Engineer: The target is a DUF3775 domain-containing protein from Pseudomonas, possibly just one domain of it: MTYVLKQLSAAEIRRIGDLSRAMIEDGPSVVRIGELDLDRVFNRTPEEAALADGISALSREKKLELIALTYFGRGDASDEEPEAGIARLRRIFERDSDEEIADKIVGKSPALASYLDNALAKIEA

The starting binder is a nanobody: QVQLVESGGGLVQAGGSLRLSCAASGSISSFRVAGWYRQAPGKQRELVAAILRSGETLYADSVKGRFTLSRDNAKNTVYLQMNSLKPEDTAVYYCNVLGVKQYWGQGTQVTVSS

Modelled complex:
Amino acid sequence: MTYVLKQLSAAEIRRIGDLSRAMIEDGPSVVRIGELDLDRVFNRTPEEAALADGISALSREKKLELIALTYFGRGDASDEEPEAGIARLRRIFERDSDEEIADKIVGKSPALASYLDNALAKIEA
Amino acid sequence: QVQLVESGGGLVQAGGSLRLSCAASGSISSFRVAGWYRQAPGKQRELVAAILRSGETLYADSVKGRFTLSRDNAKNTVYLQMNSLKPEDTAVYYCNVLGVKQYWGQGTQVTVSS
Repeated sequence: MTYVLKQLSAAEIRRIGDLSRAMIEDGPSVVRIGELDLDRVFNRTPEEAALADGISALSREKKLELIALTYFGRGDASDEEPEAGIARLRRIFERDSDEEIADKIVGKSPALASYLDNALAKIEA
Repeated sequence: QVQLVESGGGLVQAGGSLRLSCAASGSISSFRVAGWYRQAPGKQRELVAAILRSGETLYADSVKGRFTLSRDNAKNTVYLQMNSLKPEDTAVYYCNVLGVKQYWGQGTQVTVSS
């Protein structure tokens, strides 16, 4: 019927969402005429670093739950009971390294906060 | 551990062409930036070309008009097409990407003879 968080707290998930939101508003996706150049294109902003480091510091089990919740919040299990859907989504990434999982979560940054908000709303309902 | 594997380097005559490939073990679309650096003997490593998640490309002035960077997300591969090669393009070329950290390939040698 519903899903009970197994590794992450709701507060941890909201914190990741807040970090993603802060990066989008002030991060490297902001284009300024004449400011984008080769010397700085590989530099992380403080906001990008905070998100990346926050996700990287999670245990593997927390990373696996987080990526499953991210895809669940995107709608990838809309036809499934939440527990079964989240379990299936987790299994997709069980062969990935910790770094690959973290890179995939950070790669959802344009929408990561909204996916996590959706996931929390679904499991709390 | 994200792994980057370069290929396509070698020896070529001045005016010739080479195409470098960089295959990533992760999803290349997840990285904010992917690109190529090069390092000639006795010189500092320099960024040659970069492609952003948006698909926008940036080039060093020394290679503009001669090099083209592209990305194939389905193959998780970044390509550097190098045309009109000059002896000063001789270097080890390193693929790199920016994900949660900066990841580097082992490098591939490009040698342009006169």

Where does it sit?

Analyst: Against helical target residues around L38 to F42, E48 to S56 and E99 to S109, and nearby loop residues such as N43 and R44. Numbering is sequential along each chain, with no antibody scheme. All structures and binding changes here are computed by a model, not measured.

Engineer: Call the best design so far the template. Is Y59F predicted to bind worse than the template?

Analyst: No, it is equivalent. Either ring at this CDR2 position only grazes target L38, so the hydroxyl seems dispensable. The template keeps Y59.

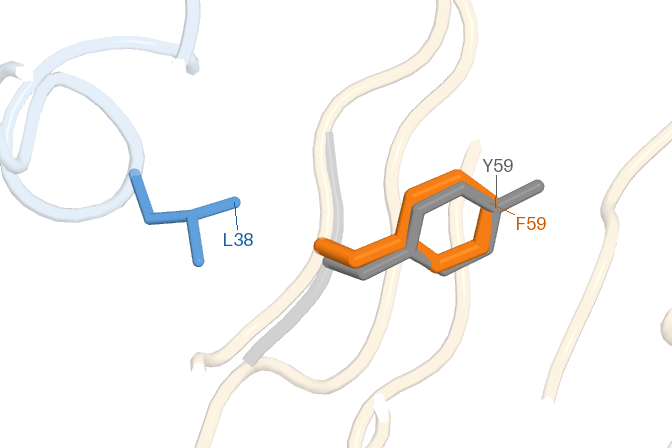
Y59F beside target L38, with the old side chain gray, the new one orange and target residues blue. Dashes in these pictures mark polar contacts in a single prediction; only those that persist from model to model count as bonds in the text.

Engineer: Is predicted binding better after L98F, or not?

Analyst: It's far worse, so leucine stays. Both side chains rest against target F42 and R44 from CDR3, but binder L58 loses target L36 and binder V100 loses target V106. The larger ring may unsettle the surrounding fit.

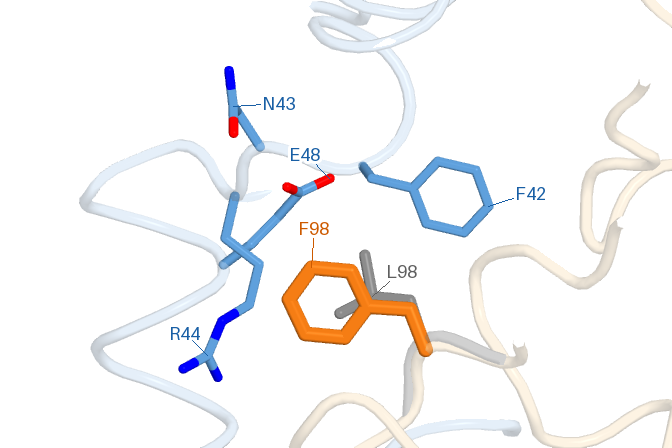
L98F with target F42, N43, R44 and E48.

Engineer: Could V100F cost the binder some grip?

Analyst: Yes, the modelled grip loosens sharply. This CDR3 valine nestles against target A52, A102, D103 and V106. Phenylalanine keeps the backbone hydrogen bonds to target R44 and D103 but loses V106, and binder F31 leaves D103. The pocket probably suits something compact, and valine stays.

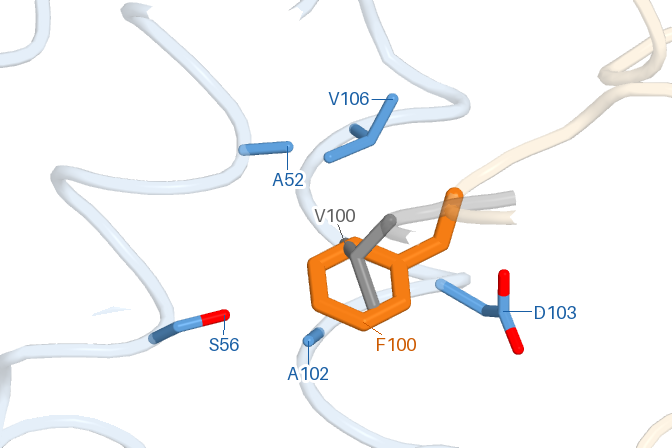
V100F with target A52, S56, A102, D103 and V106.

Engineer: I'm deciding whether to order A34Y. Does it bind better or worse?

Analyst: Worse; predicted binding drops, and alanine stays. Both residues merely brush target F42 from CDR1, so the contacts don't explain the loss.

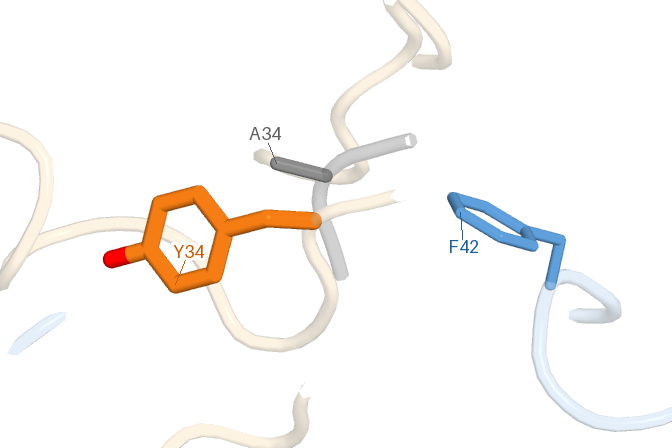
A34Y near target F42.

Engineer: Is R53K a weaker binder than the template?

Analyst: No, it is predicted to be equivalent. The CDR2 arginine hardly reaches target G107, while lysine hydrogen-bonds to its backbone, with no evident benefit. The template is unchanged.

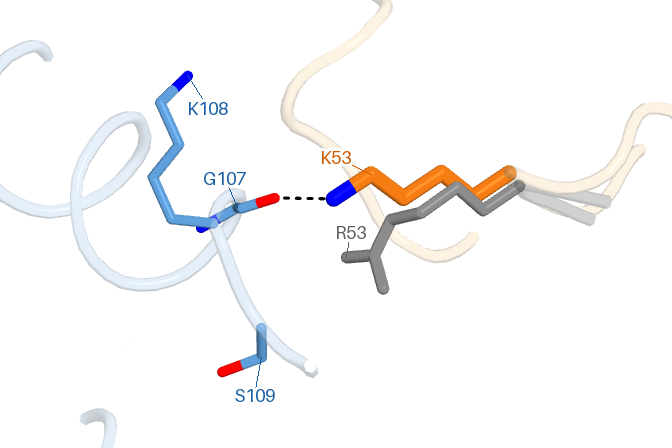
R53K with target G107, K108 and S109.

Engineer: Does binding improve after K101L?

Analyst: No, the prediction is far worse. The CDR3 lysine forms a salt bridge with target E99, which leucine cannot make. The variant can't be placed reliably on the target, so its contacts are unknown. Lysine stays.

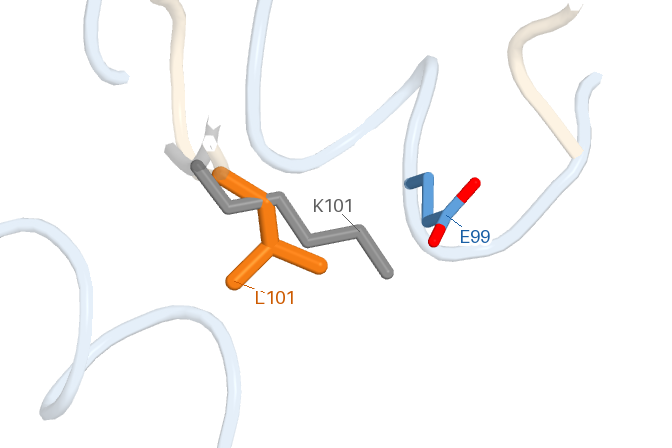
K101L with target E99.

Engineer: Might L98K weaken the hold?

Analyst: Yes, the computed hold weakens, and leucine stays. Lysine lies against target V41 instead of F42 and R44, while binder V33 loses target F42 and binder L47 loses target L38. A charge may fit poorly here, especially near the positive target R44.

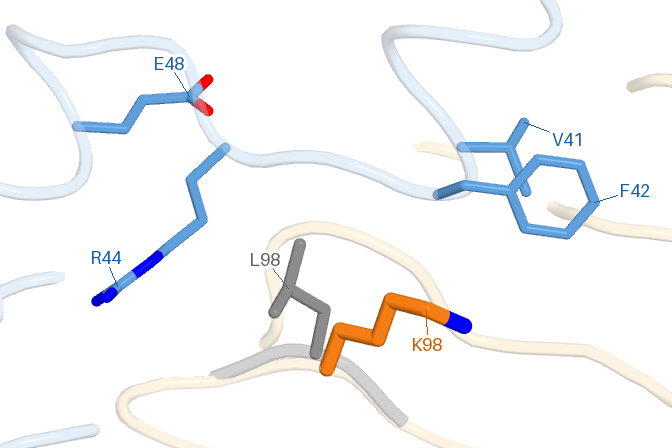
L98K with target V41, F42, R44 and E48.

Engineer: If I order N96K, should I expect better or worse binding?

Analyst: Better; predicted binding improves, and this becomes the template. Lysine, like asparagine, meets target F42 from CDR3. Nearby, binder Y37 gains packing and a hydrogen bond with target D39, and binder Q102 bonds to the F42 backbone, though binder L47 loses F42. The benefit may come indirectly, through those neighbors.

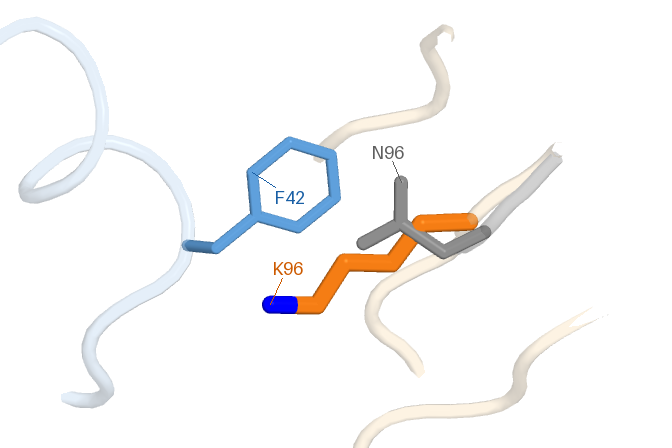
N96K against target F42.

Engineer: Is G35Y worse than this template?

Analyst: Yes, far worse in the model. The CDR1 glycine scarcely meets target F42. Tyrosine presses on target V41 and F42 and bonds to the V41 backbone, but binder R32 loses its own bond there, binder V33 loses F42, and binder Y37 loses its bond to target D39. The ring seems to crowd out established contacts, so glycine stays.

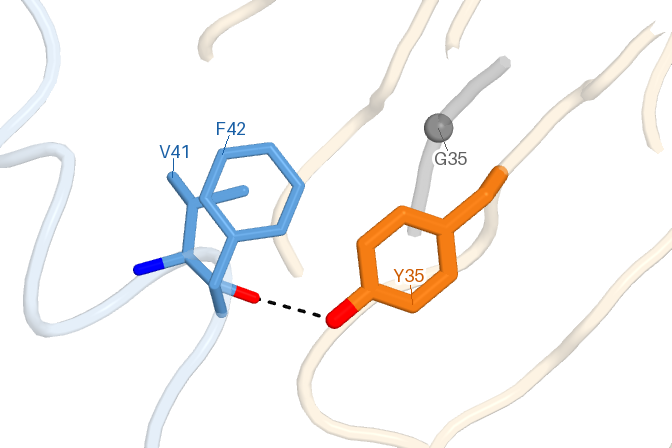
G35Y with target V41 and F42.

Engineer: Is binding better after K101G, or not?

Analyst: It's predicted to be worse. Glycine gives up the salt bridge to target E99 and finds no lasting contact, while binder Y37 leaves target D39. Both replacements for K101 remove its charge and fare worse, suggesting the pairing matters. Lysine stays.

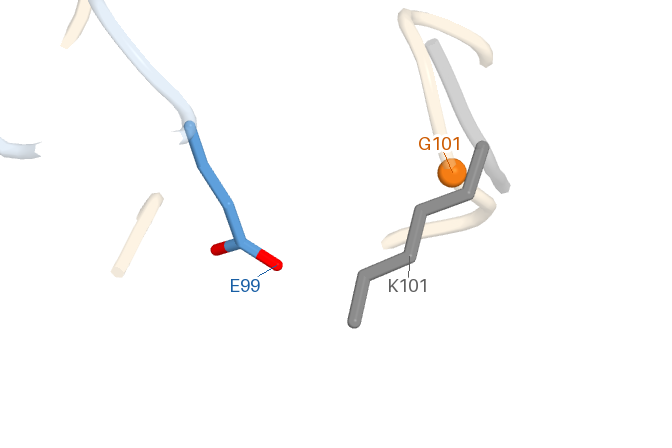
K101G with target E99.

Engineer: Could G26Y loosen the grip?

Analyst: No, the predicted grip tightens, making this the template. The CDR1 glycine only skims target E100. Tyrosine lies across target E100 and D103 and hydrogen-bonds to D103. That apparently outweighs binder S25 losing its bond to E100 and binder L98 leaving target R44.

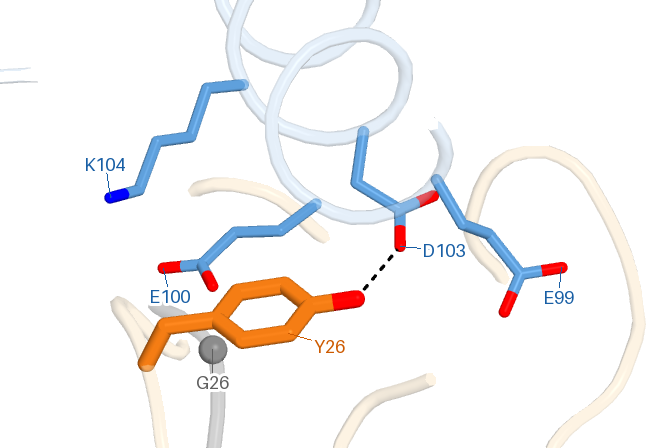
G26Y with target E99, E100, D103 and K104.

Engineer: Would L98F be worth ordering on this template?

Analyst: Predicted binding drops again, though less steeply. Leucine now touches only target F42, while phenylalanine also reaches N43 and R44. Those added contacts don't account for the decline, and leucine stays.

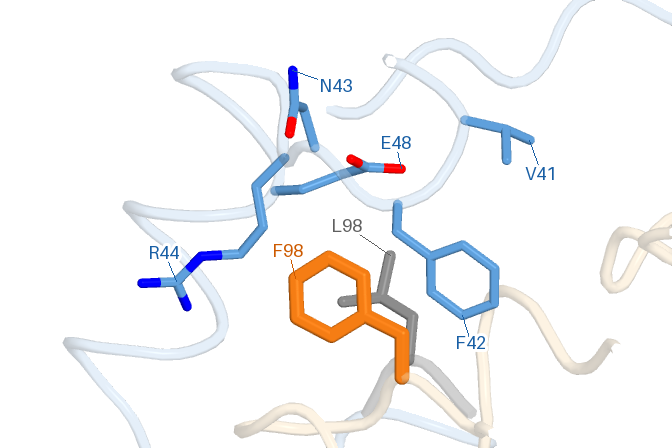
L98F with target V41, F42, N43, R44 and E48.

Engineer: Does Y26L bind worse than the template?

Analyst: Yes, it is predicted to be worse. Leucine keeps target E100 and reaches K104 but loses both the packing and the hydrogen bond with D103. Binder S30 and F31 leave D103 too. Hydrophobic bulk alone seems insufficient, so tyrosine stays.

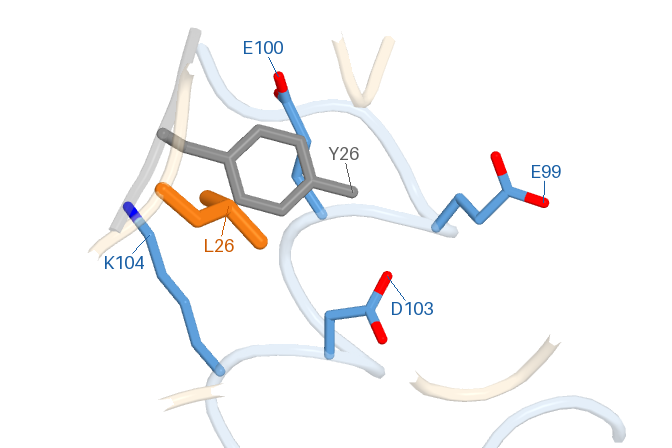
Y26L with target E99, E100, D103 and K104.

Engineer: Is binding any better after G35A?

Analyst: Not better; the prediction is about unchanged. The methyl settles against target F42 and binder R32 picks up target D26 and G27, while binder Q102 loses its bond to F42. There seems to be room for alanine, unlike tyrosine, but the template keeps glycine.

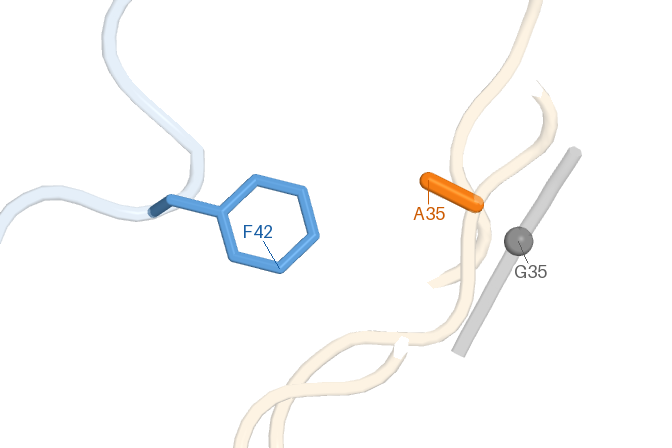
G35A beside target F42.

Engineer: Could V33I cost some grip?

Analyst: No, the modelled grip stays about as before. Both branched side chains sit on target V41 and F42 from CDR1, although binder R32 loses its bond to the V41 backbone. The extra carbon appears tolerated, and valine stays.

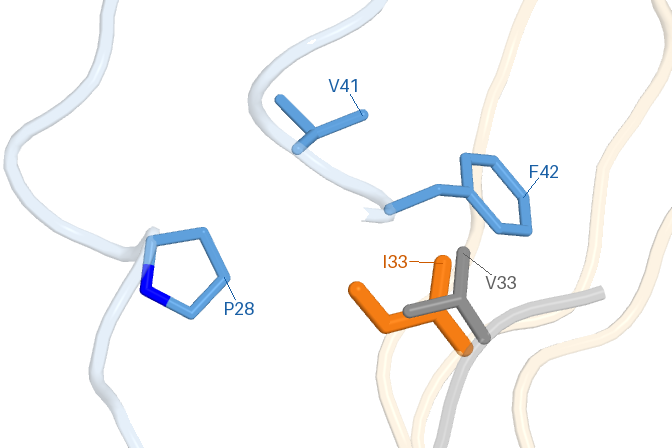
V33I with target P28, V41 and F42.

Engineer: And if I order V33P, is binding better or worse?

Analyst: Worse; computed binding falls, so valine stays. Proline keeps target F42 but loses V41, and binder S30 leaves target D103. Binder R32 loses its V41 bond, but that also happens with isoleucine, so lost packing or proline's constrained backbone is the likelier cause.

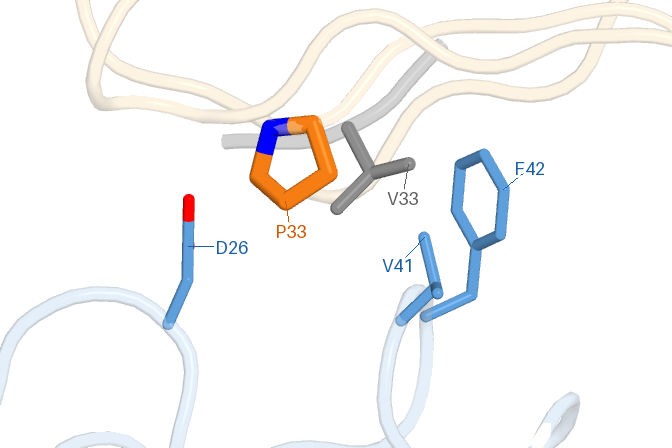
V33P with target D26, V41 and F42.

Engineer: Which design is best overall?

Analyst: G26Y/N96K, with a confidently modelled interface and far better predicted binding than the start: QVQLVESGGGLVQAGGSLRLSCAASYSISSFRVAGWYRQAPGKQRELVAAILRSGETLYADSVKGRFTLSRDNAKNTVYLQMNSLKPEDTAVYYCKVLGVKQYWGQGTQVTVSS

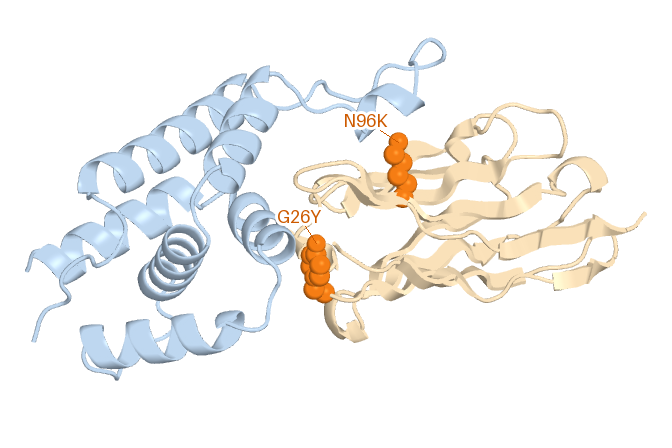
The whole final complex, with the target pale blue, the binder pale orange and the G26Y/N96K side chains as orange spheres.

Engineer: What does this target want from a binder?

Analyst: The predictions favor covering two patches. Around target V41 and F42, they favor valine or isoleucine at binder 33, leucine at 98, lysine at 96, and glycine or alanine at 35, with binder Y37 alongside. At the acidic patch of target E99, E100 and D103, they favor binder K101 for a salt bridge and binder Y26 for packing and a hydrogen bond. Compact binder V100 fits beside target A52, A102 and V106. Binder R32 pairs with target E48, though no edit tests its importance.

The predictions disfavor tyrosine at binder 34 or 35, phenylalanine at 98 or 100, lysine at 98, proline at 33, leucine at 26, and removing the charge at 101.